# Mutating a minibinder against DNA recombination-mediator protein A

The starting design was a helical minibinder of 63 residues, wrapped around the C-terminal end of its target, DNA recombination-mediator protein A from Straboviridae. All complexes described here were computed models, and the binding outcomes drawn from them are predictions, not measurements.

Target sequence, possibly one domain of the protein: MIKNSVALIGSREIPTKLYNILIKGGKYISDQGVLGLSGGAPGSDYNFMKEYSHDLRCIIIPHLGFNNHYKEPGIHVFTDFNKELQDKSANIIRRFYPKLDSCSKTVKHLQCRNCMQILSPTLEDPVDSVIFWAPEDKFGNVSGGTRTAVYLARSLGIKTYNLNNFMIMEEFKEMIGYTDPSLDWLF

Starting binder sequence: MDELLDPYTGAEKLEFRTIFQEAFQRNTGQEATLEAREGISYRQLLAIFMEALPELVRRLAAR

Predicted complex (target, then binder):
């Protein structure tokens, strides 16, 4: 699931039972020395990155103050990147979000910064994999704003791991050494 | 893995617990206690769980 870099993203609303799984997962991945890329959003992004090393995180927010995120080590504001990088991000995202130019500036920045979660702020350093949580149907249709990042990664042949899939979640729990307290009643 | 039990009633879950504990004993040689749980890998725990669940299904179908 992990090598040198990983995007850690997903839905803003997640079941509360996922909180500790994502927190422990992020901590474990960080302890392996892996570069972790995320978007600073509530829910998945926040819980994955909550205990991530500040030296190994790369959080790209659409604007200053987003979800109580400010400029700190490993936190970057999309609108602070030069115009060339912002325009290139928009060009890439249009392939997966055709109505980009008709949406609000806020939505445009959100979608464009999703590009950097996958390609890094340079747009030339793709992550080795994506671990995320979002609703997904049997045809691969991902719900919500996470879809553009996931579709970009898939288009580049980057492996994506949706923790909403039962076997993927169980493999993740095994990798991170998660002791599931919801099973305590069986003992 | 606990969500695999969501379709079942409280009584059915208690029956599952008995089946699970018997499978745990068979597979590990130990009584199913929280201490014994720490002595097995997550993969072993999943294997025991997935052994026990079809047995519950079989028993319920036989009623």
């Amino acid at each position: 699931m992990i090598k040198n870099s990983v995007a850690l993203i997903g839905s803003r609303e997640i079941p509360t039972k996922l909180y500790n799984i994502l927190i422990k997962g992020g901590k474990y991945i960080s302890d392996q020395g892996v570069l972790g890329l995320s978007g600073g959003a509530p829910g998945s992004d926040y819980n994955f990155m909550k205990e991530y090393s500040h030296d190994l995180r790369c959080i790209i927010i659409p604007h200053l103050g987003f979800n109580n995120h400010y400029k700190e080590p490993g936190i970057h504001v999309f609108t602070d990147f030069n115009k060339e990088l912002q325009d290139k991000s928009a060009n890439i995202i249009r392939r997966f979000y055709p109505k980009l130019d008709s949406c609000s500036k806020t939505v445009k920045h959100l979608q464009c910064r999703n590009c950097m979660q996958i390609l890094s702020p340079t747009l030339e350093d793709p992550v080795d994999s994506v671990i995320f949580w979002a609703p997904e149907d049997k045809f691969g249709n991902v719900s919500g704003g996470t879809r553009t990042a996931v579709y970009l990664a898939r288009s580049l042949g980057i492996k994506t791991y949706n923790l909403n899939n039962f076997m993927i979640m169980e493999e993740f729990k095994e990798m991170i050494g998660y002791t599931d307290p919801s099973l305590d009643w069986l003992f | 893995m606990d969500e695999l039990l969501d379709p079942y009633t409280g009584a059915e879950k208690l029956e599952f617990r008995t089946i699970f504990q018997e499978a745990f004993q068979r597979n590990t040689g130990q009584e199913a206690t929280l201490e014994a749980r720490e002595g097995i890998s997550y993969r072993q725990l999943l294997a025991i769980f997935m052994e026990a669940l079809p047995e519950l299904v079989r028993r319920l179908a036989a009623r």

The target chain ended in a hydrophobic stretch, Trp185, Leu186 and Phe187, which the binder cradled with its second helix and side chains from around the fold. The binder's N-terminus lay against target Phe166 and Leu183, its third helix met target Asp180 and Asp184, and its fourth ran past target Glu170, Lys173 and Glu174. Each step mutated the reference, meaning the best design up to that point, and was judged against it.

## Step 1: Leu4Lys, Leu34Asp and Arg37Phe

Together, Leu4Lys, Leu34Asp and Arg37Phe gave a far poorer predicted binder, which could not be placed reliably on the target. In the reference, binder Leu4 touched target Phe166, while binder Leu34 and Arg37 both met target Asp184 and Phe187. An aspartate near Asp184 and the loss of the arginine's salt bridge were plausible liabilities, but their effects could not be separated. The starting design remained the reference.

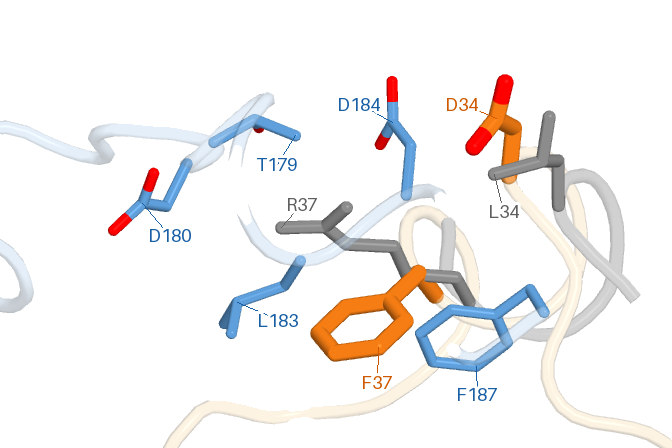
Arg37Phe and Leu34Asp laid onto the earlier pose, with old side chains in gray, new ones in orange, and target Thr179, Asp180, Leu183, Asp184 and Phe187 in blue. Only one of the repeated predictions is pictured each time, with dashes for its possible hydrogen bonds; a bond that most other predictions lack is treated as absent in the text.

## Step 2: Glu3Tyr, Phe24Leu and Arg37Leu

The variant carrying Glu3Tyr, Phe24Leu and Arg37Leu was also a much poorer predicted binder and was dropped. Binder Glu3 and Arg37 had formed salt bridges with target Lys17 and Asp184, respectively, and binder Phe24 had rested against target Phe187. No dependable complex emerged, perhaps because charge pairing and aromatic packing were disturbed at once.

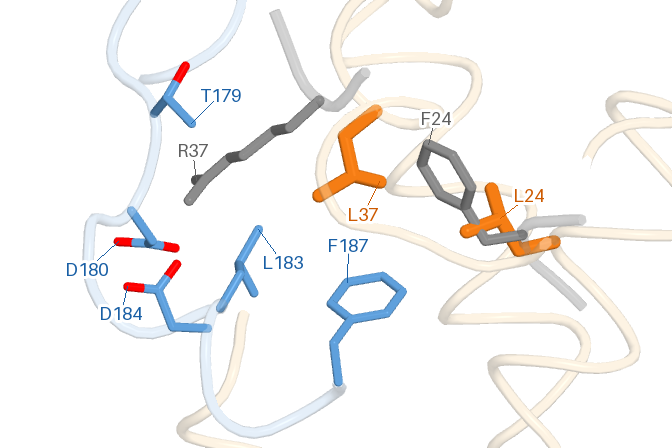
Arg37Leu and Phe24Leu beside target Asp180, Leu183, Asp184 and Phe187.

## Step 3: Phe20Trp

Phe20Trp made a poorer predicted binder and was not kept. The tryptophan lay against target Leu186 and Phe187, just as the phenylalanine had, so the contacts did not explain the decline. The larger ring may have fitted the space less well.

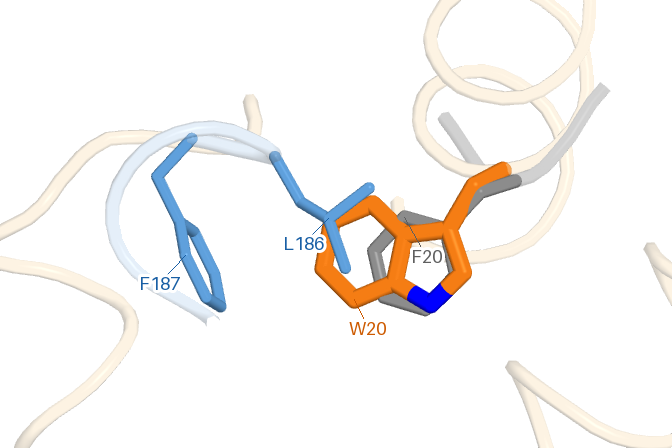
Phe20Trp with target Leu186 and Phe187.

## Step 4: Leu4Gly, Leu34Ala and Arg43Gly

Combining Leu4Gly, Leu34Ala and Arg43Gly produced a far poorer predicted binder with no trustworthy placement, so the reference stood. The binder's leucines had covered target Phe166, Asp184 and Phe187, and its Arg43 had paired with target Glu174. Trimming them presumably removed useful surface, and the glycines may also have loosened their helices.

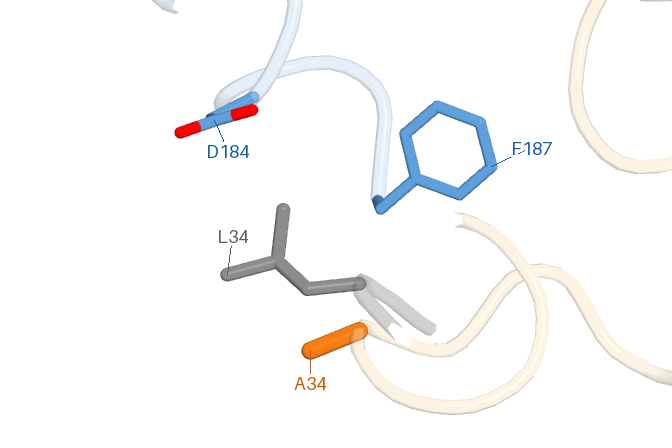
Leu34Ala next to target Asp184 and Phe187.

## Step 5: Leu5His

Leu5His alone yielded a much poorer predicted binder and was discarded. Leu5, in the binder's first helix, had leaned on target Trp185, whereas the variant's position on the target was uncertain. A more polar imidazole was probably a poor substitute for leucine against the indole ring.

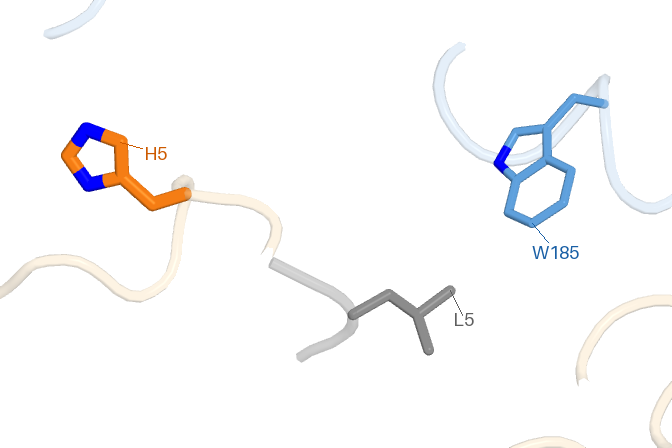
Leu5His laid onto the earlier pose, with target Trp185.

## Step 6: Lys13Ala

With Lys13Ala, the design became a far poorer predicted binder, and the lysine was retained. Binder Lys13 had lain against target Trp185 without forming a salt bridge to the target. The variant gave no reliable complex to inspect, but alanine likely lacked the reach that lets a lysine cover an aromatic face.

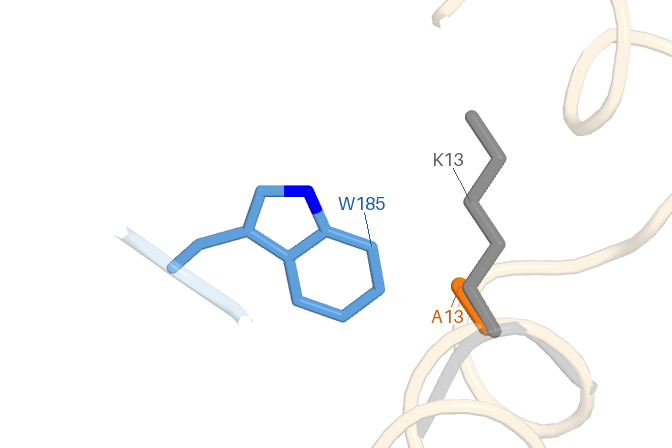
Lys13Ala superimposed on the earlier pose beside target Trp185.

## Step 7: Arg17Thr

A much poorer predicted binder came from Arg17Thr, which was set aside. From the second helix, binder Arg17 had hydrogen-bonded to the backbone of target Trp185 and stretched across Trp185 and Leu186. The variant found no convincing placement, plausibly because a short, branched threonine could supply neither interaction.

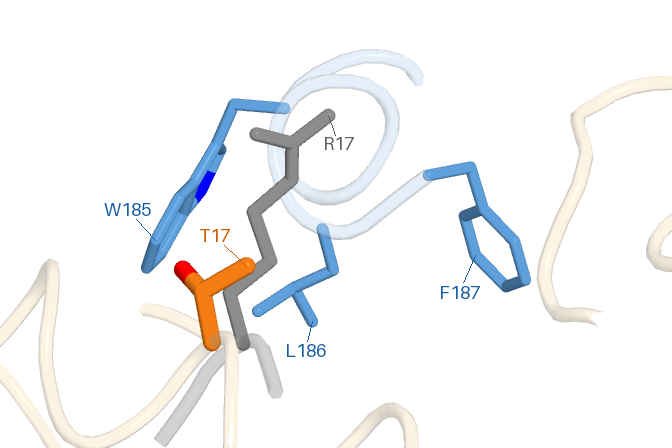
Arg17Thr near target Trp185, Leu186 and Phe187.

## Step 8: Tyr42Arg

Tyr42Arg gave a better predicted binder, which became the reference. On the binder's fourth helix, the tyrosine had hydrogen-bonded to target Glu170 and lain along Glu170, Lys173 and Glu174. The arginine still touched Lys173 and Glu174, but formed salt bridges with target Glu170 and Asp180 and a hydrogen bond to the backbone of target Tyr178. A long cation seemed to suit this acidic patch enough to offset the nearby positive charge of Lys173.

Elsewhere, binder Glu3 no longer sat close to the like charge of target Glu170, and binder Leu46 lost its contact with that same glutamate.

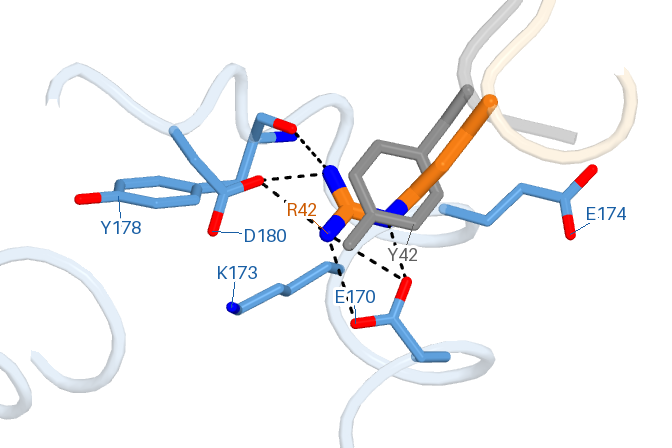
Tyr42Arg among target Glu170, Lys173, Glu174, Tyr178 and Asp180.

## Step 9: Met1Asn, Phe24Arg and Phe49Trp

Adding Met1Asn, Phe24Arg and Phe49Trp resulted in a far poorer predicted binder, and none was carried forward. Binder Met1 had touched target Phe166, Glu170 and Leu183, while binder Phe24 and Phe49 had met target Phe187 and Leu186, respectively. Added polarity or bulk could have spoiled these largely nonpolar contacts, though the model was too uncertain to show how.

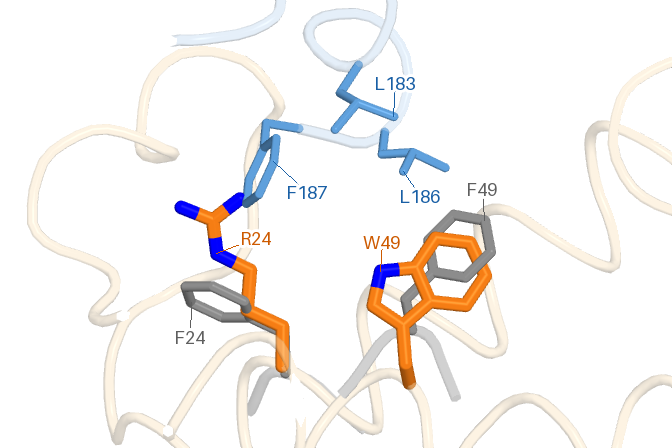
Phe49Trp and Phe24Arg laid onto the earlier pose, with target Leu183, Leu186 and Phe187.

## Step 10: Arg17Glu

Arg17Glu was a much poorer predicted binder than the reference, which stayed in place. In that reference, binder Arg17 rested on target Trp185 and Leu186; the variant had no well-defined binding mode. Glutamate's shorter chain probably covered less, and its charge may have been unwelcome near the target's acidic end.

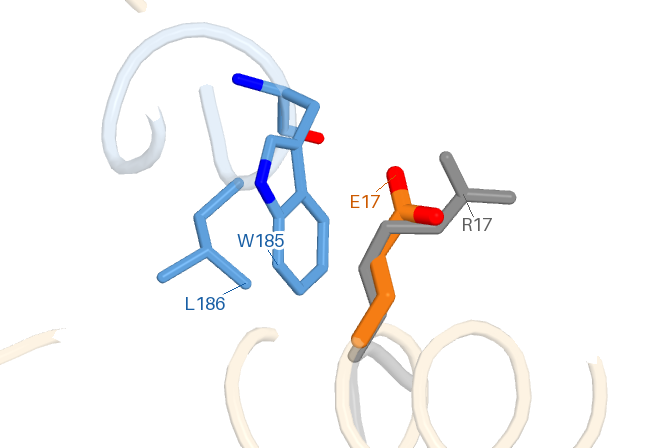
Arg17Glu alongside target Trp185 and Leu186.

## Step 11: Met1Ile, Asp2Asn and Arg37His

Met1Ile, Asp2Asn and Arg37His together made a far poorer predicted binder and were rejected. Binder Met1 and Asp2 had both touched target Leu183, with Asp2 also hydrogen-bonding to target Ser182. Histidine was unlikely to reproduce the links from binder Arg37 to target Asp180 and Asp184, but with several mutations and no credible complex, the cause stayed open.

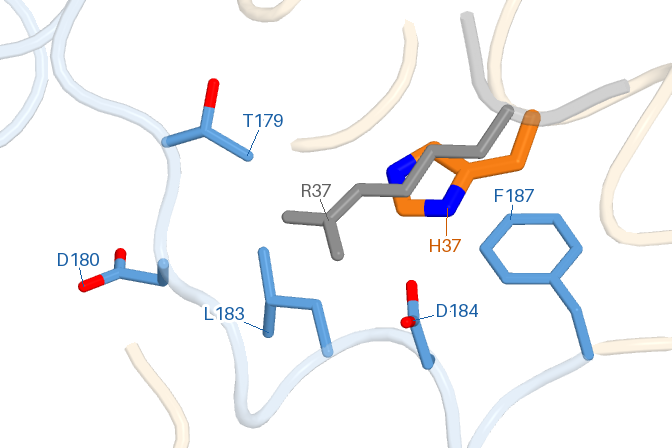
Arg37His with target Asp180, Leu183, Asp184 and Phe187.

## Step 12: Ala32Phe

Ala32Phe led to a much poorer predicted binder, so the alanine stayed. From a binder loop, it had touched target Phe187, and the phenylalanine reached Leu186 as well. Although some packing was gained elsewhere, binder Phe20 and Phe24 lost contact with target Phe187, binder Leu34 left target Asp184, and binder Glu3 again approached target Glu170. The new ring appeared to crowd a pocket that was already well filled.

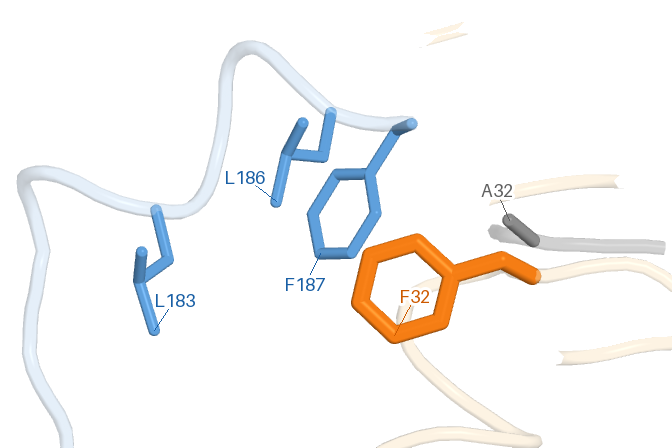
Ala32Phe beside target Leu183, Leu186 and Phe187.

## Step 13: Leu4Asn, Phe24Asn and Arg42Asp

The combination of Leu4Asn, Phe24Asn and Arg42Asp was a far poorer predicted binder and went no further. Its placement was unreliable, but the old contacts suggested reasons. The asparagines replaced hydrophobic partners of target Phe166 and Phe187, and the aspartate put a negative charge where binder Arg42 had paired with target Glu170 and Asp180.

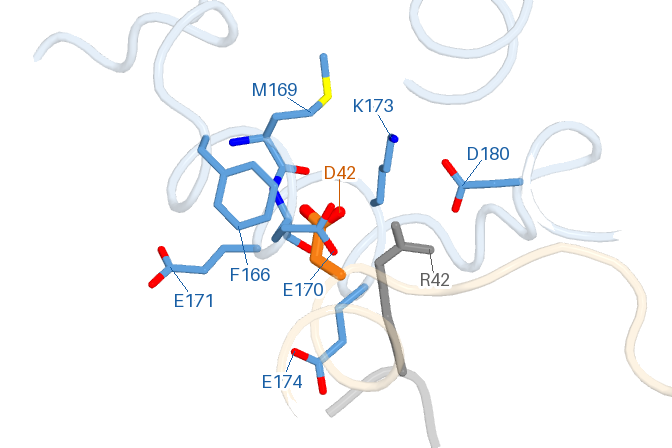
Arg42Asp laid onto the earlier pose near target Glu170, Lys173, Glu174 and Asp180.

## Step 14: Arg37Leu

On its own, Arg37Leu gave a poorer predicted binder and was not adopted. Leucine preserved the contact with target Phe187 but lost the salt bridge to Asp184 and the hydrogen bond to the Asp180 backbone, suggesting that the arginine's charged tip mattered. Binder Leu45 also parted from target Phe187, and binder Glu3 drew near target Glu170. The decline was milder than in step 2, although both the reference and the accompanying mutations differed.

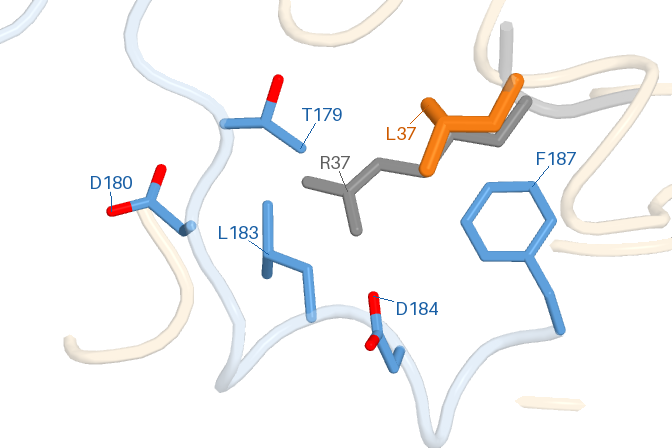
Arg37Leu near target Asp180, Leu183, Asp184 and Phe187.

## Step 15: Asp2Glu, Arg17Lys and Leu46Arg

Asp2Glu, Arg17Lys and Leu46Arg produced a better predicted binder, and all three joined Tyr42Arg in the reference. Binder Glu2 kept the hydrogen bond to target Ser182 and the contact with Leu183, and now also nestled against Ser182. Binder Lys17 still covered target Trp185 and Leu186, and made a hydrogen bond to the Trp185 backbone, which the arginine had shown at the start but not in the preceding reference.

At binder position 46, leucine had touched target Phe166 and Met167. Arginine kept Met167, gave up Phe166, and lay against target Glu170 in a salt bridge. Another cation facing the acidic patch was a reasonable source of the gain, but none of these mutations was tested alone.

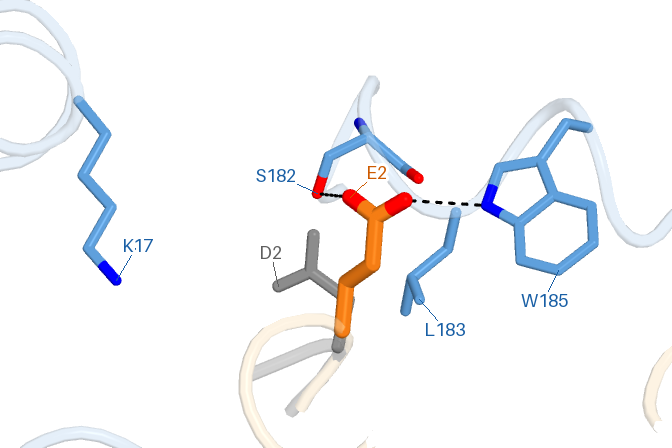
Asp2Glu with target Lys17, Ser182, Leu183 and Trp185.

## Step 16: Phe16Tyr

Phe16Tyr turned the design into a far poorer predicted binder and was dropped. Both rings sat against target Leu186, so the contacts offered no explanation. One possibility was the cost of burying a hydroxyl without a hydrogen-bonding partner.

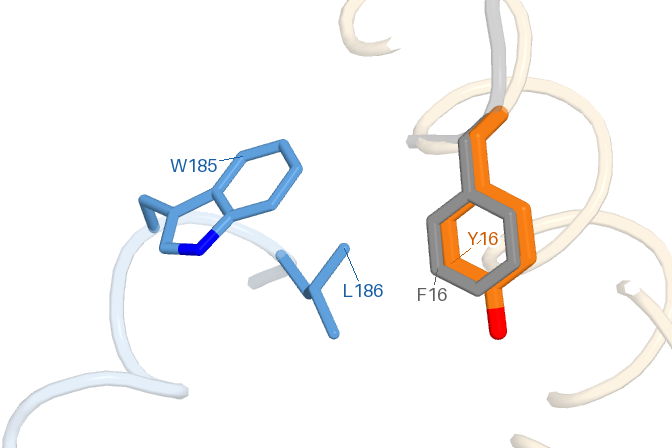
Phe16Tyr next to target Trp185 and Leu186.

## Step 17: Glu2Leu, Leu34Lys and Arg46Trp

With Glu2Leu, Leu34Lys and Arg46Trp, the result was a much poorer predicted binder lacking a dependable pose, and the reference held. The mutations removed the binder groups that had hydrogen-bonded to target Ser182 and paired with target Glu170, and put a charge where binder Leu34 had met target Asp184 and Phe187. Any of these could have contributed.

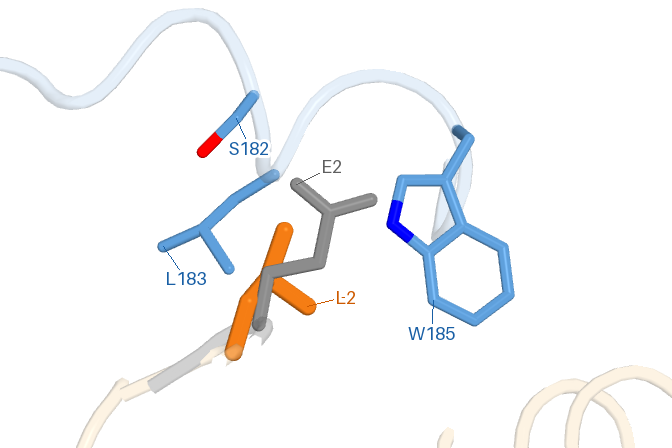
Glu2Leu beside target Ser182, Leu183 and Trp185.

## Step 18: Lys13Tyr, Lys17Ile and Phe49Ile

Lys13Tyr, Lys17Ile and Phe49Ile yielded a far poorer predicted binder and were not kept. Both binder lysines had lain on target Trp185, while binder Lys17 and Phe49 had touched target Leu186. The variant could not be positioned with confidence. Isoleucine at binder position 17 lacked the length and charge of lysine or arginine, as threonine and glutamate had, though its own effect was not isolated.

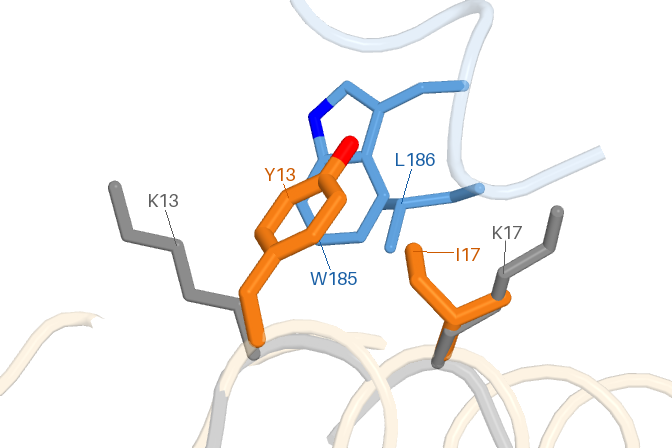
Lys13Tyr and Lys17Ile laid onto the earlier pose, with target Trp185 and Leu186.

## The design with Asp2Glu, Arg17Lys, Tyr42Arg and Leu46Arg

The best design overall was the reference from step 15. It was a far better predicted binder than the starting design, and its interface was modelled with confidence.

Final binder sequence: MEELLDPYTGAEKLEFKTIFQEAFQRNTGQEATLEAREGISRRQLRAIFMEALPELVRRLAAR

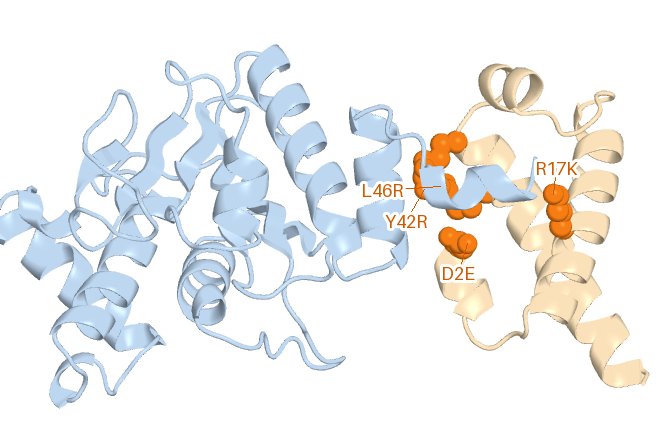
The whole final complex, with the target in pale blue, the binder in pale orange, and the side chains that differ from the start as orange spheres.

## What this target wants from a binder

The predictions favored a close-fitting hydrophobic cradle for target Trp185, Leu186 and Phe187. On the binder, that meant Leu5 and the long chain of Lys13 against the tryptophan, phenylalanines at 16 and 20, and a small residue at 32. Binder Phe24, Leu34, Leu45 and Phe49 completed the lining, and Met1 and Leu4 covered target Phe166, though none of these was tested singly.

Around that core, the predictions favored long, positively charged binder side chains: lysine or arginine at 17 across target Trp185 and Leu186, arginine at 37 for target Asp184, and arginine at 42 for target Glu170 and Asp180. Binder Arg43 and Arg46 fitted the same pattern, and an acidic residue at binder position 2 reached target Ser182, all with support only from combined mutations.

The changes to avoid, by these predictions, were enlarging the cradle's side chains, making its hydrophobic residues more polar, shortening those that covered target Trp185, and removing or reversing the positive charges that faced the target's acidic surface.